A tryptophan, the only one in the target chain, sits in a loop at the binding site of the sulfur reduction protein DsrE from Pseudomonadota. The site also includes a helix face rich in small residues and a patch of mostly nonpolar strand residues. Our binder is a 94-residue minibinder. Every structure and effect described here comes from computational prediction of the interface, not from measurement.

Target sequence: MRLGIVITDEAFAAHASGLLDAAIARGWKVQCFLTDTGVNLLADAGFLERARAHPDTVTVCEHSVEHHAAGRFGREGLAGPVVFGGQYQNAQLAHLCDQVLVF

Starting binder: GVEASKTLKIGDLEATLEVDKDRNATATVKVDGKEFTAKFKLPESIPIAAIAKAKPAPAKDGIAAIFDLDDFAVFLLRDPDDPNGLLPVILEDQ

In silico complex, binder last:
């Protein structure tokens, strides 16, 4: 199974972390896309640790970072494993994943 | 009446999932004297009888409990907008 997780709301940082852990433990392939205030999950140390542990699993919307991060981070402030993308990456997630959750 | 039920005990946490003949499900998590609940409709793809065979799976962070049914899982997420609520998420392994 390939699971898509779209986070639009920063309130769901712990949920995204738990879902990533649980899906990976099941052997599922997981793609996570952060948009709107959901980009601020990258400021959550626990979530960022998971993104680093599982390279190419987390994509963040560049436009949403510019609009919603309030300078807390940017492309240069993130180590390695987070992919910067846009609506094309989100559309690709919707086509490739067997199920998609939106928070 | 309850058609199928399973209670999972994981340390001090007790999670119960009950489903009636009309597929109305009630999930309850009890921990540290607090109770969290959700009601939802069980998807038609999941046999009601399968609920009784659910197993626990490790759950952390914003996930209160997981009912593992081999081909599907019921995740009970903490609801950030309701301190006594759960958000049920049902995933089917294709």
């Amino acid at each position: 199974m390939r699971l898509g997780i779209v986070i639009t709301d920063e309130a769901f940082a712990a949920h995204a972390s738990g879902l990533l852990d649980a899906a990976i433990a099941r052997g599922w392939k997981v793609q996570c896309f952060l948009t709107d205030t959901g980009v601020n999950l990258l400021a959550d140390a626990g979530f960022l640790e998971r993104a680093r542990a599982h390279p190419d699993t987390v994509t963040v919307c560049e436009h949403s970072v510019e609009h919603h991060a309030a300078g807390r981070f940017g492309r240069e402030g993130l180590a390695g494993p987070v992919v910067f993308g846009g609506q094309y990456q989100n559309a690709q997630l919707a086509h490739l994943c067997d199920q998609v959750l939106v928070f | 009446g309850v058609e199928a039920s399973k209670t999972l005990k994981i340390g001090d946490l007790e999670a119960t999932l009950e489903v009636d003949k009309d597929r109305n499900a009630t999930a309850t998590v009890k921990v540290d004297g607090k109770e969290f609940t959700a009601k939802f409709k069980l998807p038609e793809s999941i046999p009601i009888a399968a609920i009784a065979k659910a197993k626990p799976a490790p759950a952390k962070d914003g996930i209160a409990a997981i009912f593992d049914l081999d081909d599907f899982a019921v995740f009970l997420l903490r609801d950030p907008d309701d301190p006594n609520g759960l958000l049920p998420v049902i995933l089917e392994d294709q």

At the start, two binder strands lay F75, L77, L87, V89 and L91 against the target. A binder loop holding D61, G62 and I63 meets the helix face, and binder D68 forms a salt bridge with target R26. Each trial is compared with the baseline, the best design so far.

If the binder undergoes D to E at position 68 and V to F at position 89, its complex with the target is predicted to form less readily. The longer E68 keeps the salt bridge to target R26, and F89 covers target L101 and F103 as valine does. Both strand positions grow without finding new partners, but we cannot tell which replacement is responsible. Neither is kept.

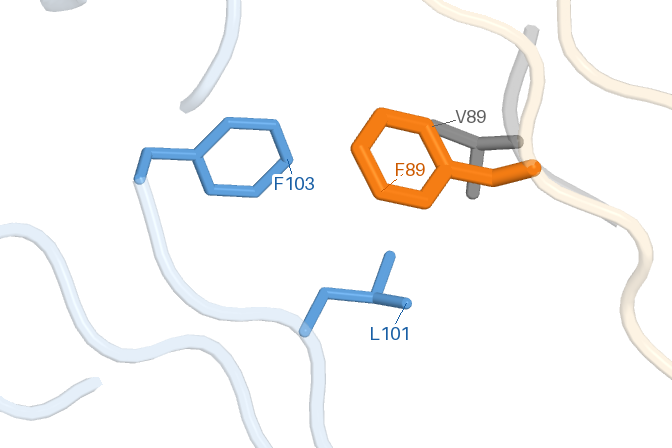
V to F at position 89 beside target L101 and F103, with the old side chain in gray, the new one in orange and target residues in blue. In every panel, a dashed line is a polar contact in that particular model; the text follows the consensus of the predictions, so the two can differ.

For D to P at position 61 with E to Y at position 92, predicted binding is higher. In the loop, D61 pairs with target R50 but lies near the like charge of target D21. Proline gives up both, keeps target A14 and adds S17 and G18, while binder K60 settles against the helix. On the strand, Y92 retains the backbone hydrogen bond to target Q99 and also rests against it. Less repulsion and closer packing plausibly contribute, and both replacements enter the baseline.

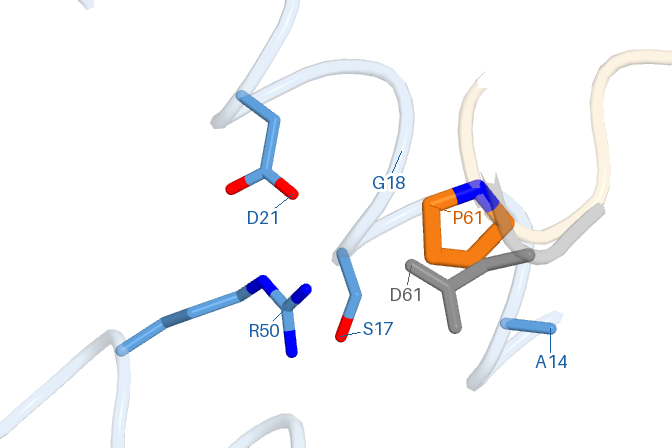
D to P at position 61, with target A14, S17, G18, D21 and R50.

D to R at position 68, within the binding region, is predicted to strongly disfavor binding. No reliable placement of the binder emerges. An acid paired with target R26 becomes a positive side chain, so attraction probably turns into repulsion. D68 stays.

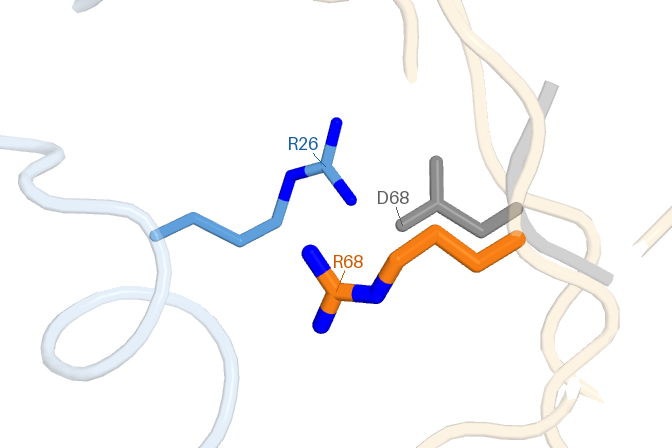
D to R at position 68, with target R26.

Note on L to S at position 77 with D to E at position 93: predicted binding goes down sharply. In the baseline, strand residue L77 lies against target H15 and F103, while loop residue D93 bonds with target R26 and W28. The variant's arrangement is too uncertain to read. Small, polar serine may leave a nonpolar patch uncovered, though the longer acid could also cost something. Both are dropped.

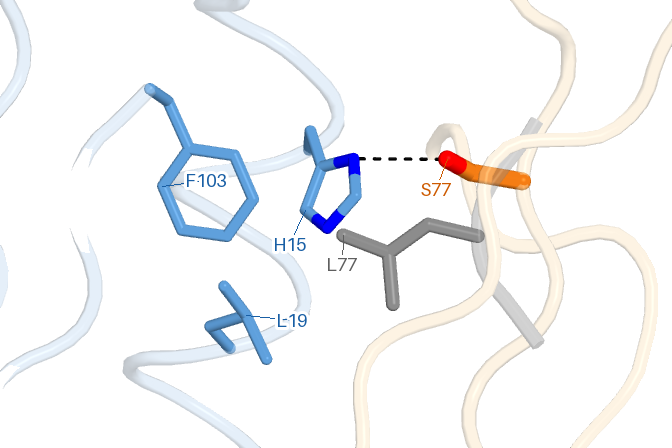
L to S at position 77, with target H15, L19 and F103.

If the binder takes D to E at position 70 and L to G at position 87, the complex is expected to form far less readily. Loop residue D70 only grazes target R26, whereas L87 covers target F12. Glycine removes that side chain and tends to destabilize strands, making it the likelier cause, but there is no dependable model of this complex to check. The baseline stands.

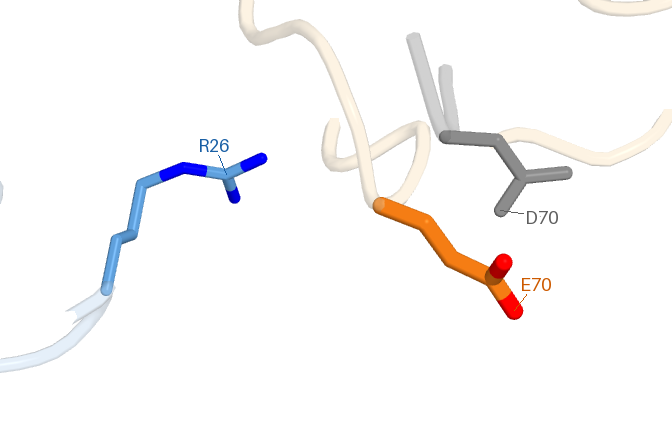
D to E at position 70, with target R26.

For L to W at position 77 alone, predicted binding is much lower, and leucine is retained. The binder can no longer be positioned with confidence. Tryptophan is amply hydrophobic, so the likely trouble is size: the space by target H15 and F103 seems unable to take its double ring.

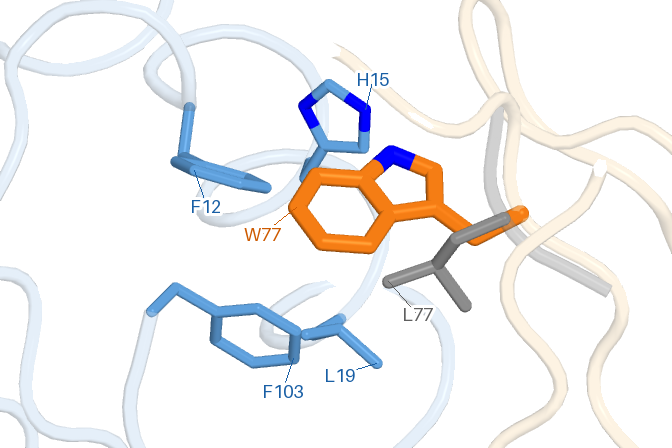
L to W at position 77, laid onto the baseline's pose, with target F12, H15, L19 and F103.

R to H at position 78, together with G to K at position 85, is predicted to favor binding. Strand position 78 hydrogen-bonds to target H15 through its backbone with either side chain, and loop position 85 has no lasting contact before or after. The contacts do not explain the gain. Both replacements are carried forward.

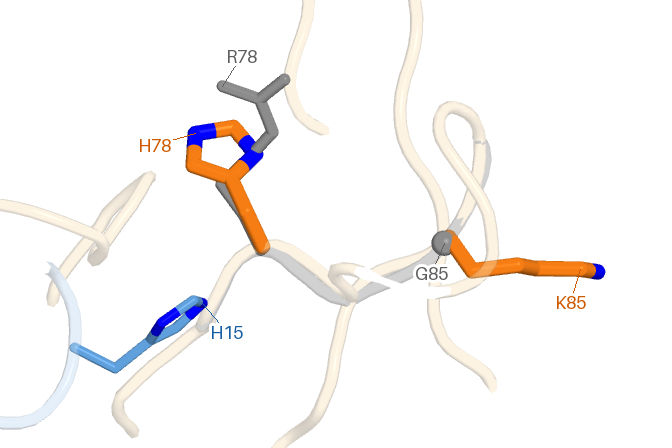
R to H at position 78 and G to K at position 85, with target H15.

Note on I to V at position 90 with L to F at position 91: modelled binding goes down steeply. V90 gains a backbone hydrogen bond to target Q99, which isoleucine only brushes, and F91 meets target L3, W28 and L101 just as leucine does. Further along this strand, however, binder L87 loses target F12. The ring may shift how the strand sits, although the two replacements are not separated here. Neither is adopted.

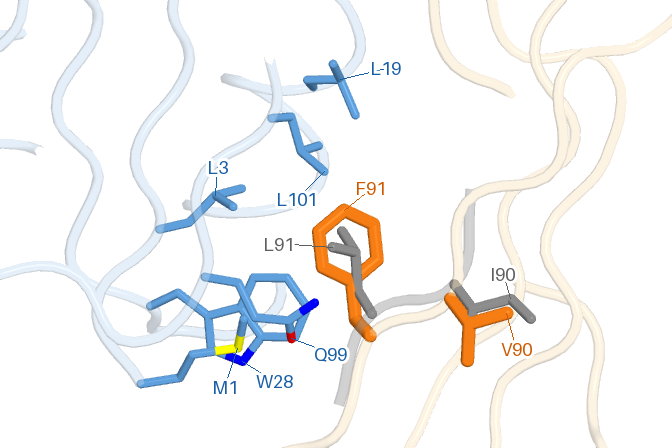
L to F at position 91 and I to V at position 90, with target M1, L3, L19, W28, Q99 and L101.

If the binder undergoes L to F at position 77 and Y to K at position 92, the complex is predicted to form less readily. F77 keeps target H15 and F103 and adds L19, and binder F75 reaches target W28. Against that, K92 holds target Q99 only through its backbone, and binder L87 leaves target F12. The new packing apparently fails to repay what is lost, so the baseline is unchanged.

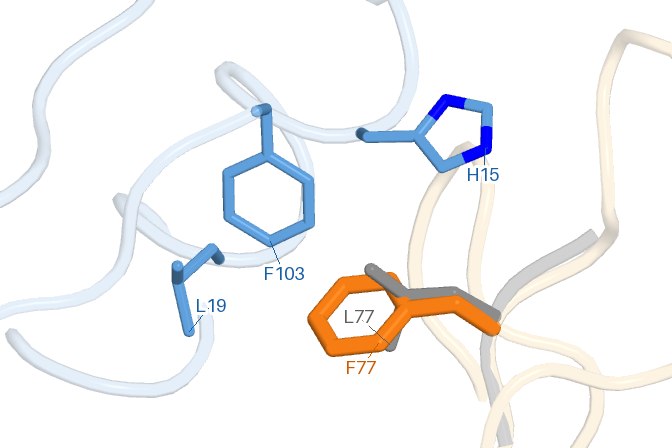
L to F at position 77, with target H15, L19 and F103.

For G to F at position 62, computed binding is far lower, with no trustworthy bound structure. This loop glycine passes lightly by target A14 and H15. There may be no room for a ring so near the helix, or the loop may need backbone angles that glycine adopts easily. G62 remains.

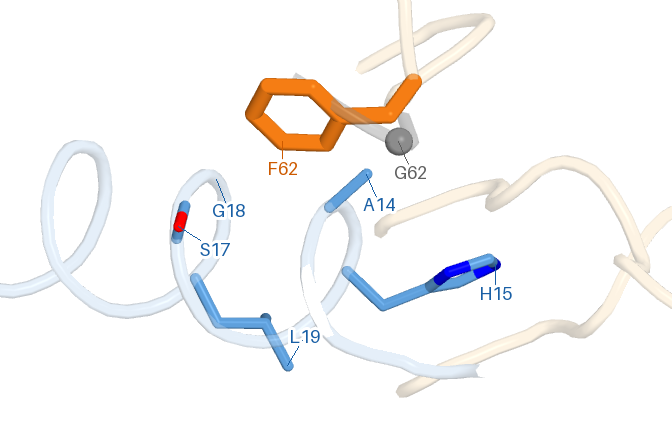
G to F at position 62, with target A14, H15, S17, G18 and L19.

A to F at position 73, on a strand in the binding region, has a roughly neutral influence on predicted binding. Alanine scarcely reaches target R26, while phenylalanine lies against both R26 and W28 of the target. Added contact does not guarantee a better design, and the replacement is not kept.

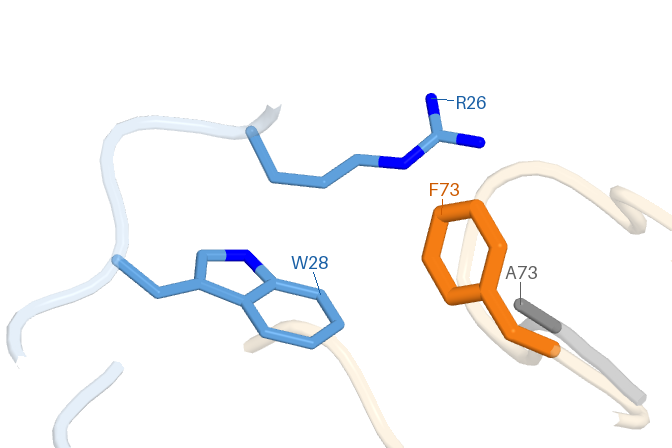
A to F at position 73, with target R26 and W28.

Note on K to Y at position 60: predicted binding goes up. Both side chains reach from the loop to target G18, D21 and A22, but a flat ring probably covers this shallow surface better than a flexible lysine, even with an acid nearby. Binder I90 also gains a backbone hydrogen bond to target Q99. This replacement is made alone, so it earns the credit and joins the baseline.

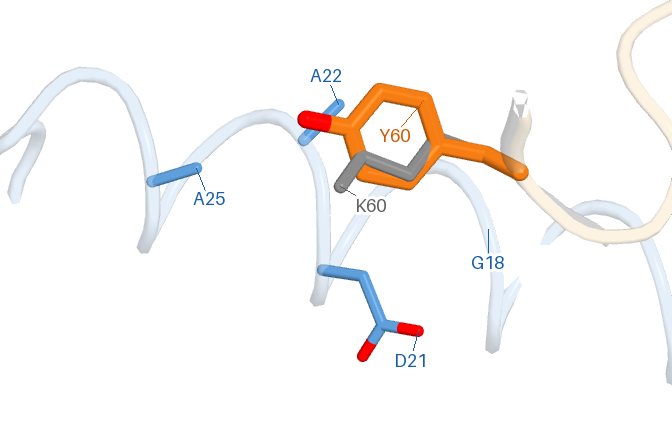
K to Y at position 60, with target G18, D21, A22 and A25.

If the binder takes Y to F at position 60 and V to A at position 89, the complex is expected to form less readily. F60 keeps tyrosine's partners and adds target A25, while A89 holds target L101 but falls short of F103. That gap is a plausible cause, though the missing hydroxyl at position 60 may matter too. Both are set aside.

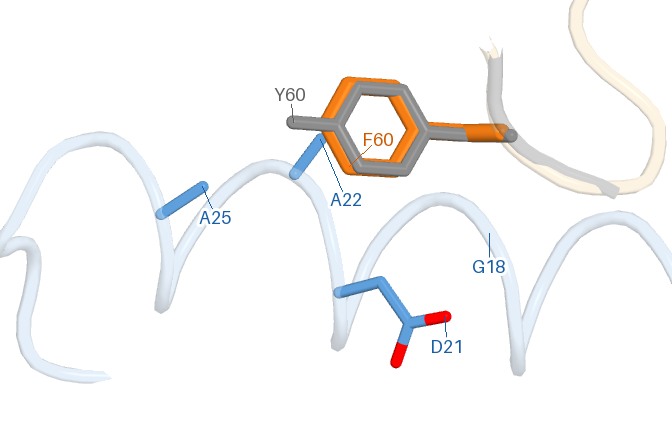
Y to F at position 60, with target G18, D21, A22 and A25.

For P to I at position 80 with V to Y at position 89, predicted binding is about steady. In its loop, I80 keeps target A11 and F12 but loses H15, and Y89 preserves the contacts with target L101 and F103. Elsewhere, binder F75 and L77 gain partners as L87 loses one. A ring thus seems tolerable at position 89, at least in this pairing. The baseline holds.

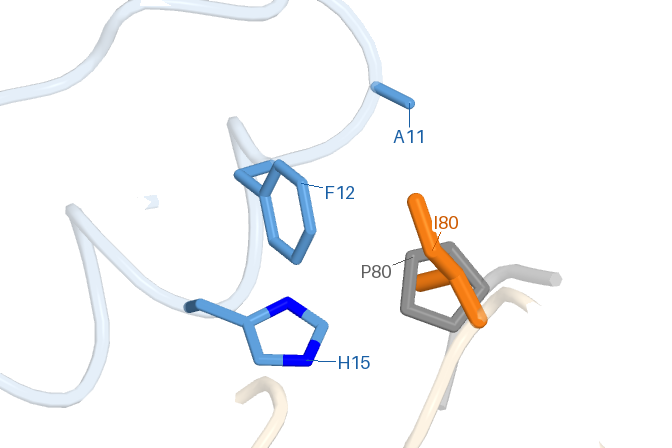
P to I at position 80, with target A11, F12 and H15.

K to Q at position 34 has an essentially neutral influence on modelled binding. Neither side chain at this strand position makes sustained contact with the target, which is probably why losing the charge matters little. K34 stays.

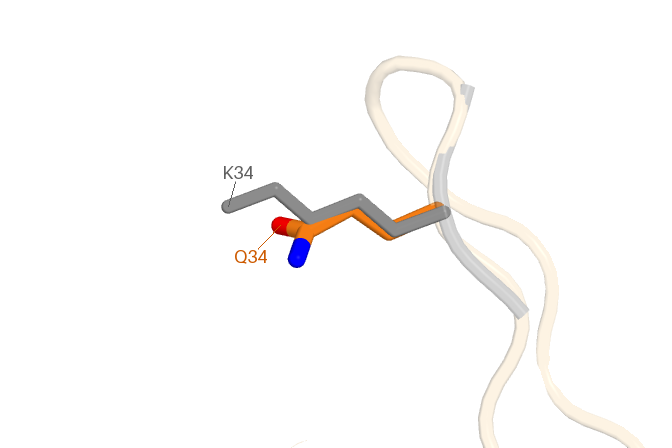
K to Q at position 34, with no target residue near enough to draw.

Note on E to D at position 44: predicted binding stays about where it is. This loop acid shortens, keeps its charge and engages the target in neither form, so a neutral result makes sense. The replacement is not carried forward.

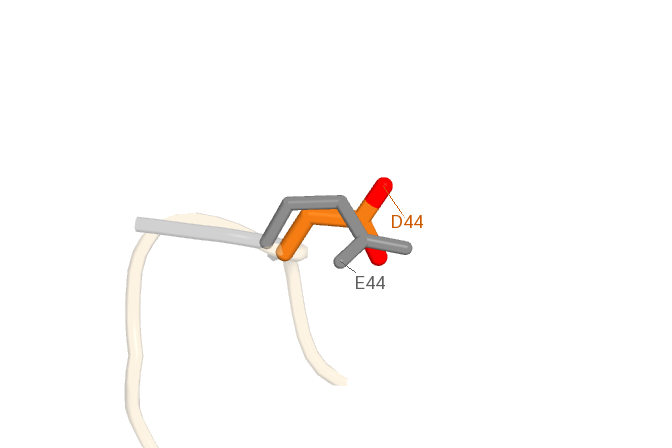
E to D at position 44, with no target residue near enough to draw.

If the binder undergoes Y to A at position 60 and L to F at position 91, the complex is predicted to form far less readily. A60 touches only target G18, giving up D21 and A22. F91 adds target M1 and L19, yet binder P80, L87 and Y92 lose their packing against target A11, F12 and Q99, respectively. Both trials with F91 separate L87 from the target, suggesting that the ring disturbs the strand, though losing the tyrosine probably contributes here. Neither replacement is kept.

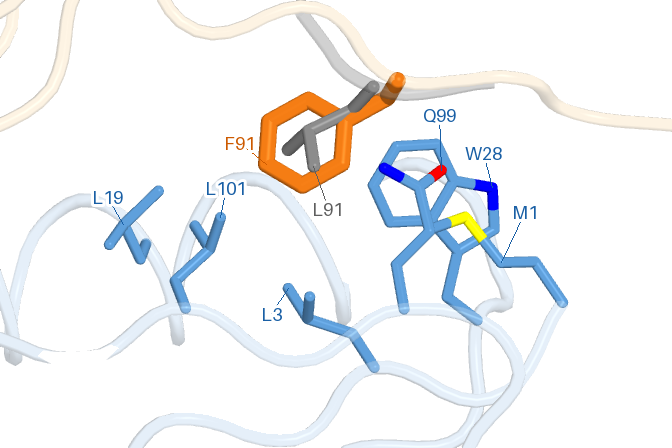
L to F at position 91, with target M1, L3, L19, W28, Q99 and L101.

The best design overall carries K to Y at position 60, D to P at position 61, R to H at position 78, G to K at position 85 and E to Y at position 92. Its predicted binding is far better than that of the starting binder, and its interface is modelled with confidence.

Final binder: GVEASKTLKIGDLEATLEVDKDRNATATVKVDGKEFTAKFKLPESIPIAAIAKAKPAPAYPGIAAIFDLDDFAVFLLHDPDDPNKLLPVILYDQ

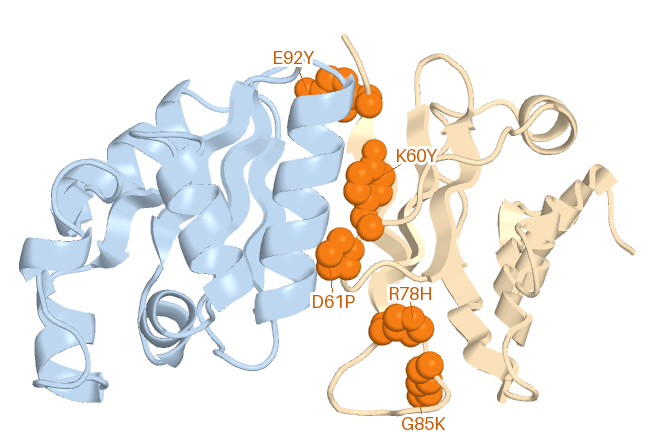
The whole final complex, with the target in pale blue, the binder in pale orange and side chains that differ from the start as orange spheres.

What does this target want from a binder? Along its helix, the predictions favor tyrosine at binder position 60 over target G18, D21 and A22, followed by proline at 61 and glycine at 62. They also favor an acid, aspartate in the best design, at binder position 68 opposite target R26.

Across the nonpolar surface, they favor hydrophobic side chains that fit without crowding. Binder F75 covers target L19 and A22, binder L77 meets target H15 and F103, and binder P80 and L87 share target F12. Binder position 89 appears to need enough length to reach target F103, and leucine at 91 suits target L3, W28 and L101. Binder Y92 rests on target Q99, while hydrogen bonds run from the binder backbone at 78 and 90 to target H15 and Q99, and from binder D93 to target W28. The support for binder P61 with Y92, and for H78 with K85, applies only to each pair.

The predictions argue against a positive charge at binder position 68 and against a bulky ring at 62 or 77. Less directly, since the evidence comes from paired replacements, they discourage phenylalanine at 91 and very small side chains at 60, 77, 87 and 89.